Engineer: The target is a carboxypeptidase regulatory-like domain-containing protein from Planctomycetia: MMSRACNDYWRWAVVALAVLVMGCDSGPKRVPVSGRVLIDGQPLKTGTVMVAPADERAAFGQIDSEGRFTLTTEKEGDGCVAGSHRATVTATEILNPNETRLLVPPRYMDLSASALTVTIEGPTEDLLIELSWEGGHPQTIRTESAGDIDPNAM

The starting design is a 92-residue minibinder: DDEKKVKKIVIKIFRALKLMFKKYGEDPKSKDIVDQLDGLLHEYSKKGKYKKVVKFVKKLVKNYPKNASKFQAVLLIIYEMIMKIIKKEENQ

In silico complex, binder last:
Amino acid sequence: MMSRACNDYWRWAVVALAVLVMGCDSGPKRVPVSGRVLIDGQPLKTGTVMVAPADERAAFGQIDSEGRFTLTTEKEGDGCVAGSHRATVTATEILNPNETRLLVPPRYMDLSASALTVTIEGPTEDLLIELSWEGGHPQTIRTESAGDIDPNAM
Amino acid sequence: DDEKKVKKIVIKIFRALKLMFKKYGEDPKSKDIVDQLDGLLHEYSKKGKYKKVVKFVKKLVKNYPKNASKFQAVLLIIYEMIMKIIKKEENQ
């Protein structure tokens, strides 16, 4: 029942599949990314940046005392895939075992509420993330009540 | 004395994380996470194995479910608090 035309199609399908595999990345290609976070024009001196590609693992970076961060997805400093991505910034201050102060508006801590977008076109050392209180101020919560925060209500 | 202070903070963080997943966890992954947190909290309370909890939270944050946006802010707050505790222990 197998004709030569059927066998020829199978051979070309194998070749096409092989070319497709050879032409595709075997995994996500990440580029180095570092930058700074400002809040109301001043360096944010602690916290964590998360950059969340739609179909890839999130990249994280700890914010130092000068407001700088370097993104890591899997191996330290490997950065983030290129593209335009949603982002969050979380920053807290532990006042004592019972109280934690939020150092950014809670909306920036949730992808759906943050409205933060970063664009990564290639390796960069100057990614700028600008946050604003919009007239608000830091809030203190009970540490045990962190599970009760509604970022949309704040 | 410092060790007891760190333990109190870690226990409070566990309770906050568990409360978050109980309050906002409507998908099967959130229910499984609550069960794992119960086990880890038990081991930590009994044996003081906070490093297992830290490793679990790091893994959870890195693999955060896309459809669990309600948890994102709370999870990131807890992650931040845990990272501060890890840095404090490494400096001692």

Where do they meet?

Analyst: Binder helix 4 lies across target strand residues including T48, M50, F60, T88, T90 and T92, while helix 1 reaches target P97, N98 and E144. All structures and binding effects here are model predictions, not experimental findings. We compare each mutant with the parent, the best design so far.

Engineer: E80, in helix 4, rests against target G47 and T92. How would E80N change engagement with the target?

Analyst: It weakens predicted engagement. No reliable pose emerges, but the shorter, neutral asparagine may lack the reach or charge this polar patch suits.

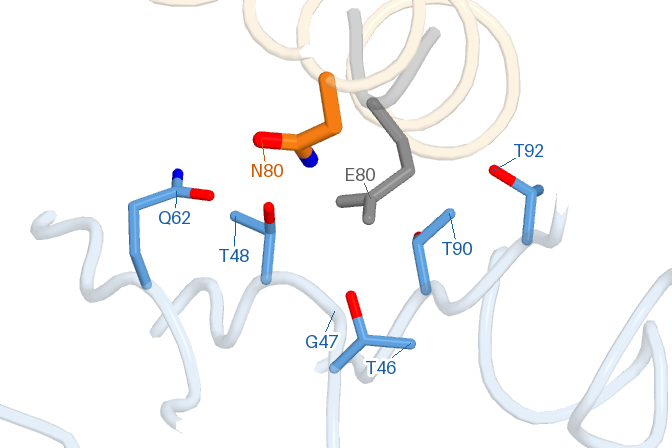
E80N overlaid on the parent's pose, with the old side chain gray, the new one orange, and target residues including G47, T48 and T92 blue. Here and below, any dashes link polar atoms that lie close in one sampled model; only those that persist from model to model count as bonds in the text.

Engineer: A73, in helix 4, touches target M109 and P151. Does binding survive A73M intact?

Analyst: Yes, and it is predicted to improve, so this mutant becomes the parent. Methionine keeps both contacts and adds target D110 and I149, probably filling hydrophobic space that alanine leaves empty. Elsewhere, binder K8 meets target P97, and binder K66 hydrogen-bonds to the backbone of target P53 and E56.

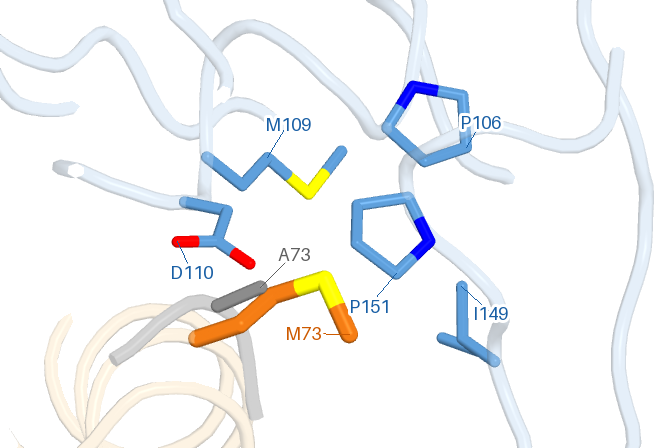
A73M beside target M109, D110, I149 and P151.

Engineer: In this parent, E80 touches target G47 and T90. Would the E80N mutant now bind weaker or stronger?

Analyst: Much weaker, the prediction says, with no dependable pose. The added packing from binder M73 apparently cannot make up for losing the glutamate.

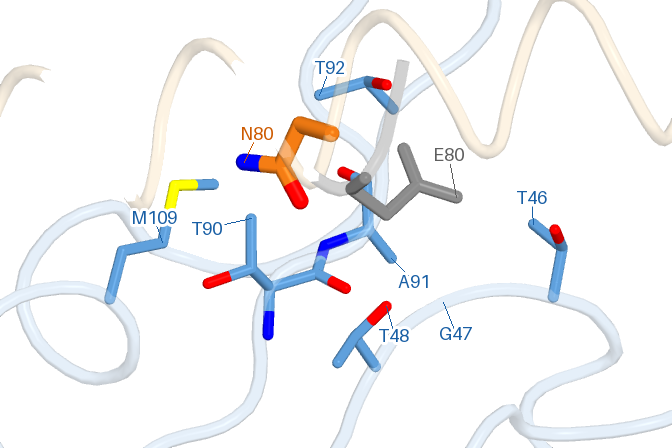
E80N on the parent's pose, near target G47, T90 and T92.

Engineer: M81, in helix 4, contacts target I94 and T100. Does M81Y retain, exceed or fall short of the parent's binding?

Analyst: It is predicted to fall short. Tyrosine keeps both neighbors and hydrogen-bonds to target T100, but losses elsewhere include the salt bridge from binder K12 to target E144. The rigid ring may nudge the wider interface out of register.

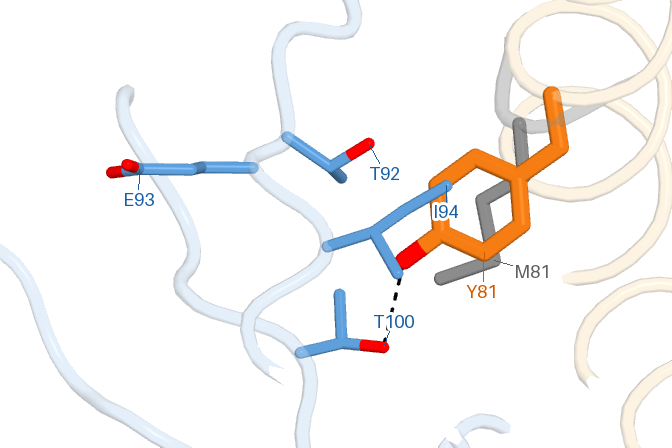
M81Y beside target I94 and T100.

Engineer: V57, in helix 3, has no persistent target contact. What would V57H do to engagement?

Analyst: It greatly weakens modelled engagement and leaves the placement uncertain. Target contacts don't explain this; perhaps the larger, polar histidine disturbs the binder's own packing.

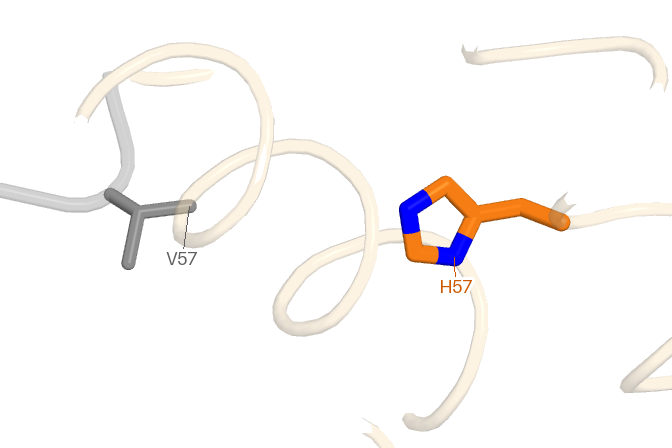
V57H on the parent's pose, with no target residue close enough to draw.

Engineer: Y79, in helix 4, leans on target T48. Does binding come through Y79D intact?

Analyst: No, predicted binding drops sharply, and no clear pose emerges. Aspartate probably removes a broad packing surface while adding a charge that is costly to bury.

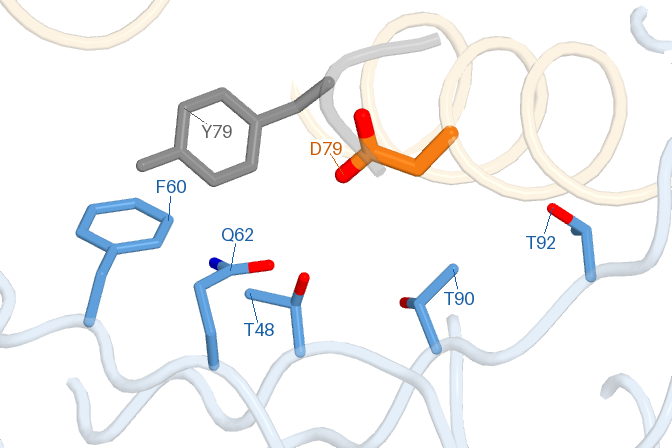
Y79D on the parent's pose, near target T48, F60 and Q62.

Engineer: K12, in helix 1, touches target P97, hydrogen-bonds to target N98 and forms a salt bridge with target E144. Would K12I bind weaker or stronger?

Analyst: Weaker, by the prediction. Isoleucine makes no lasting target contact, so it seems to give up lysine's polar interactions with nothing in return.

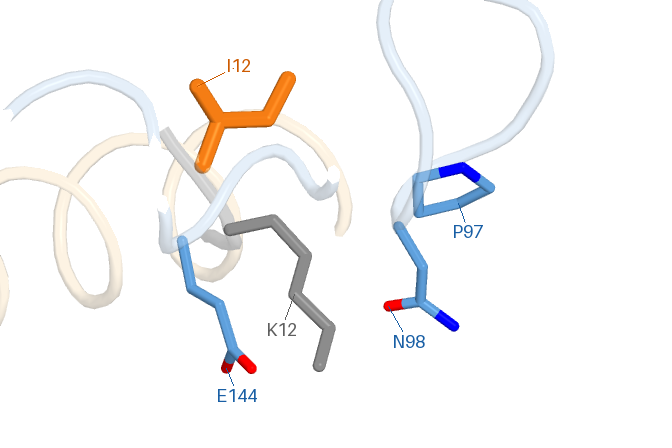
K12I with target P97, N98 and E144.

Engineer: A16 in helix 1 touches target E144, K58 in helix 3 has no stable contact, and M81 meets target I94 and T100. Together, do A16N, K58R and M81N retain, exceed or fall short of the parent's binding?

Analyst: Computed binding falls short. Binder N16 still meets target E144, R58 grazes target F60, and N81 keeps target I94 but loses T100. Poorer hydrophobic packing at binder position 81 may contribute, though no mutation is isolated.

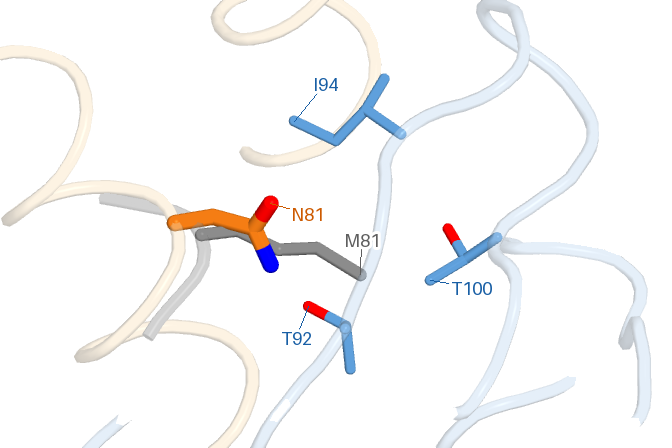
M81N with target T92, I94 and T100.

Engineer: K8 in helix 1 touches target P97, loop residue K66 bonds to the backbone of target P53 and E56, and I77 in helix 4 meets target M109. How would K8L, K66E and I77N change engagement?

Analyst: They weaken predicted engagement severely, leaving no trustworthy pose. Glutamate cannot donate lysine's hydrogen bonds, and asparagine is a poor partner for methionine; either could contribute.

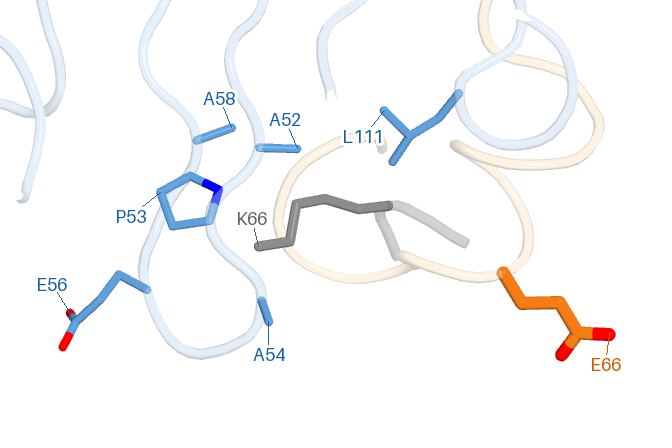
K66E on the parent's pose, near target A52, P53 and E56.

Engineer: A16 sits against target E144, K23 in helix 1 forms a salt bridge with target D148, and K70 in helix 4 brushes target I149. Does binding survive A16E, K23P and K70Q intact?

Analyst: No, it is expected to weaken greatly, and the pose is unresolved. Proline may disrupt the helix as well as the salt bridge, and glutamate may repel target E144, but their effects can't be separated.

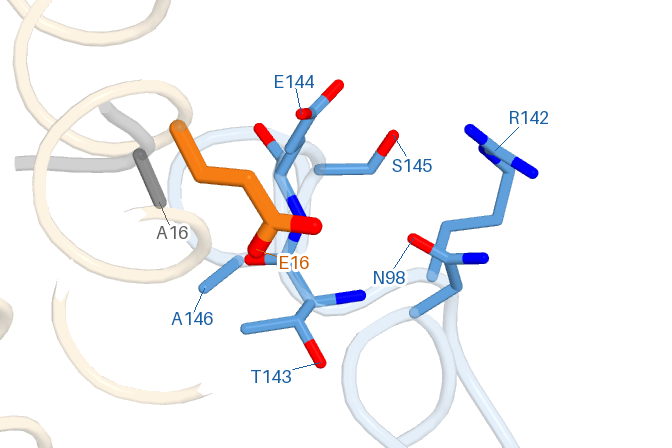
A16E on the parent's pose, near target T143, E144 and S145.

Engineer: Back to E80, against target G47 and T90. Would E80H bind weaker than the parent, or stronger?

Analyst: Far weaker in the model, with no settled placement. Histidine's mostly neutral ring seems a poor substitute for a flexible, negatively charged side chain.

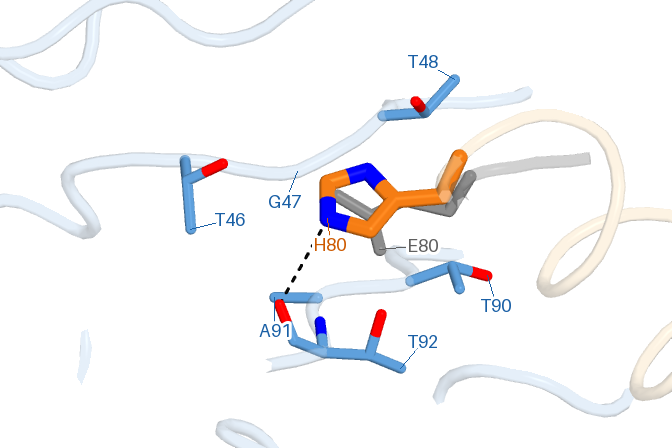
E80H with target G47, T48 and T90.

Engineer: A16 contacts target E144. In helix 4, S69 skims target D110, and L76 nestles against target M50, T88 and T90. Do A16K, S69G and L76E together match, exceed or fall short of the parent's binding?

Analyst: They are predicted to fall far short, and the new contacts are uncertain. Burying a charge in leucine's place is a plausible cause, though lysine's bulk or glycine's flexibility could also matter.

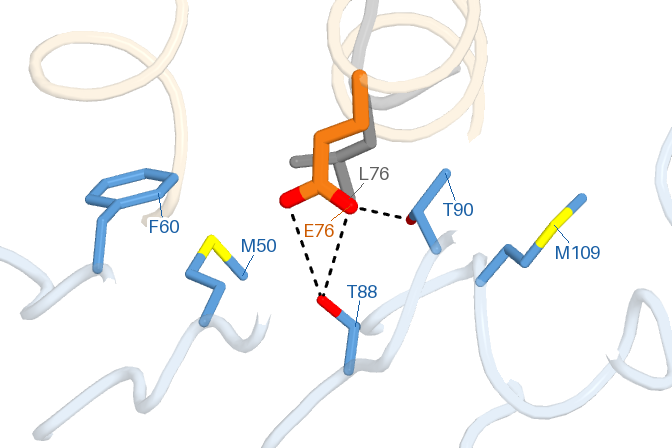
L76E with target M50, T88 and T90.

Engineer: How would E80S, at the glutamate beside target G47 and T90, change engagement?

Analyst: It weakens computed engagement markedly, without a reliable pose. Asparagine, histidine and serine can all hydrogen-bond, so polarity alone seems insufficient. The position probably needs glutamate's length, charge or both.

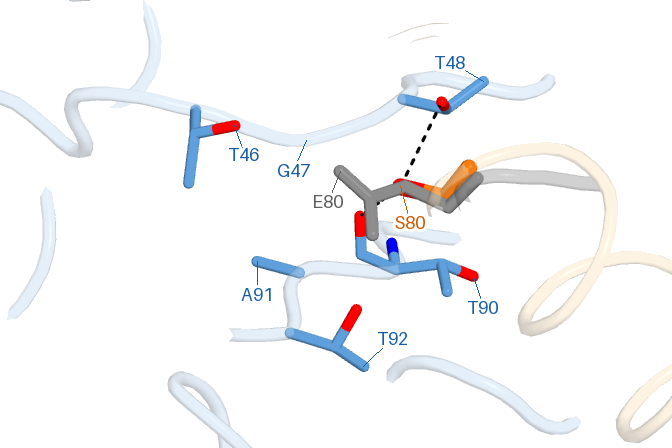
E80S with target G47, T90 and T92.

Engineer: Does binding survive A16H alone, replacing the alanine against target E144?

Analyst: No, predicted binding falls steeply. The mutant can't be placed with confidence, but a ring may simply be too large where a methyl group fits.

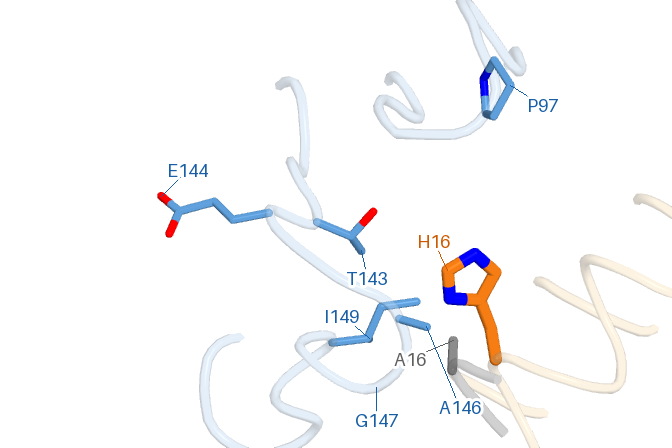
A16H with target T143, E144 and A146.

Engineer: Would L76H, replacing the leucine on target M50, T88 and T90, bind weaker or stronger?

Analyst: It is expected to bind much more weakly, and its pose is unclear. Like glutamate, histidine brings polarity and a different shape to a spot that appears to suit an aliphatic side chain.

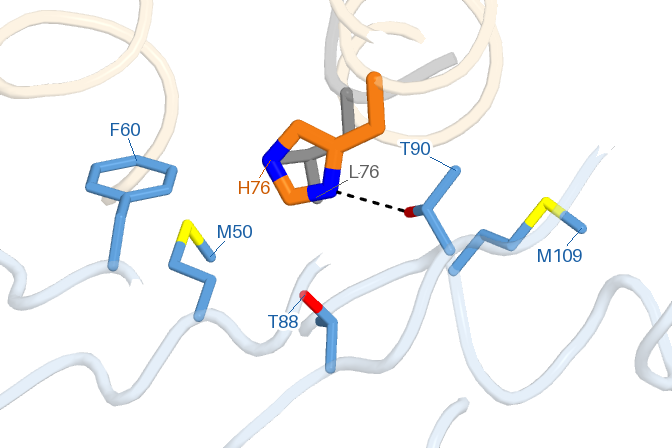
L76H with target M50, F60, T88 and T90.

Engineer: M81 lies against target I94 and T100. Does M81R retain, exceed or fall short of the parent's binding?

Analyst: It falls far short in the prediction, with no convincing pose. Taken with tyrosine and asparagine, arginine suggests this position prefers a flexible, nonpolar side chain.

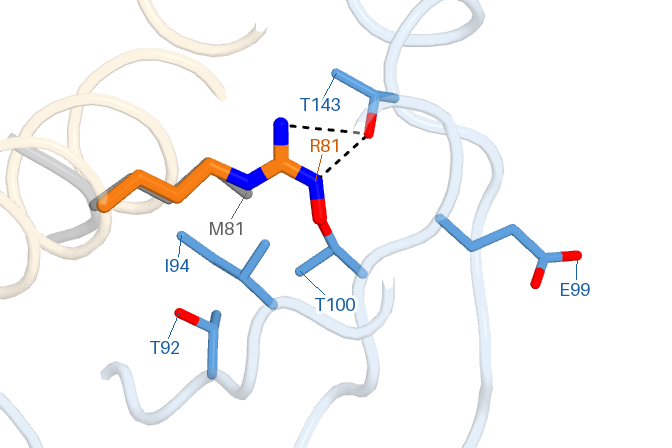
M81R with target T92, I94 and T100.

Engineer: K8 touches target P97, K12 engages target P97, N98 and E144, and V74 in helix 4 contacts target A146 and G147. How would K8I, K12A and V74A change engagement?

Analyst: They strengthen predicted engagement greatly, making this mutant the parent. The pose shifts: binder I8, I11, A12 and R15 gather around target P97, R15 hydrogen-bonds to target N98, and A74 just brushes target M154. Binder A16 leaves target E144, and the salt bridges from binder positions 12 and 23 disappear.

Smaller side chains at 12 and 74 may let the helices resettle around the proline, repaying the lost polar interactions as K12I does not. No single mutation can take the credit.

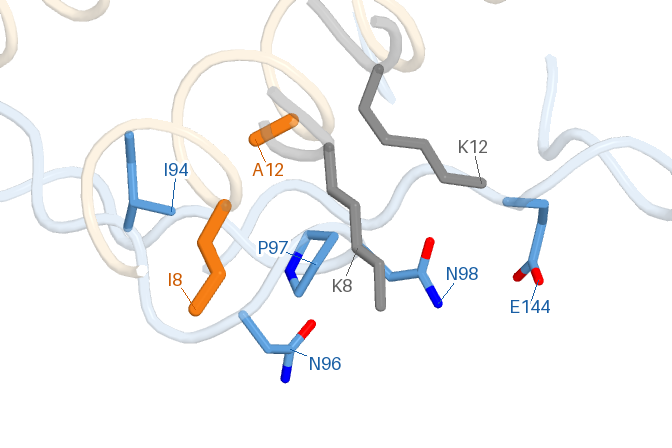
K12A and K8I with target I94, P97, N98 and E144.

Engineer: Which design is best overall?

Analyst: The one carrying K8I, K12A, A73M and V74A, predicted to bind far better than the start: DDEKKVKIIVIAIFRALKLMFKKYGEDPKSKDIVDQLDGLLHEYSKKGKYKKVVKFVKKLVKNYPKNASKFQMALLIIYEMIMKIIKKEENQ

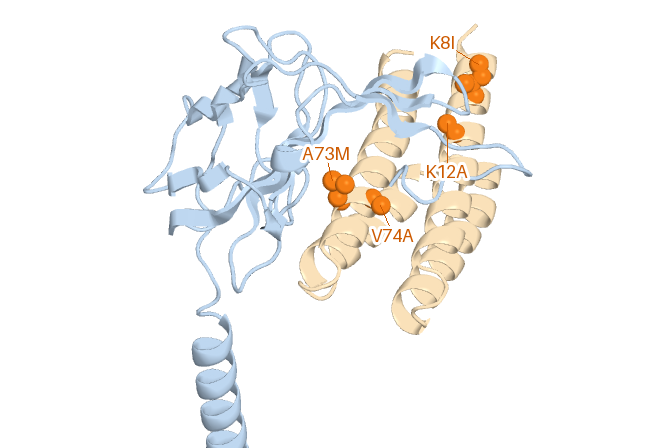
The whole final complex, with the target pale blue, the binder pale orange, and K8I, K12A, A73M and V74A as orange spheres.

Engineer: What does this target want from a binder?

Analyst: The predictions favor a largely hydrophobic face on helix 4: leucine at 76 on target M50, T88 and T90, tyrosine at 79 on target T48 and F60, and methionine at 81 on target I94. Methionine at 73, the only gain traced to one mutation, joins binder I77 against target M109. Within that face they favor glutamate at 80, which in the final design hydrogen-bonds to the backbone and side chain of target T48.

On helix 1, they favor nonpolar packing around target P97, with binder R15 bonding to target N98. Isoleucine at 8 and alanines at 12 and 74 are supported only as a set.

They disfavor replacing binder E80, putting polar or charged residues at 76 or 81, and placing aspartate at 79, bulk at 16 or histidine at 57. How the whole surface fits appears to matter more than adding a hydrogen bond or keeping a salt bridge.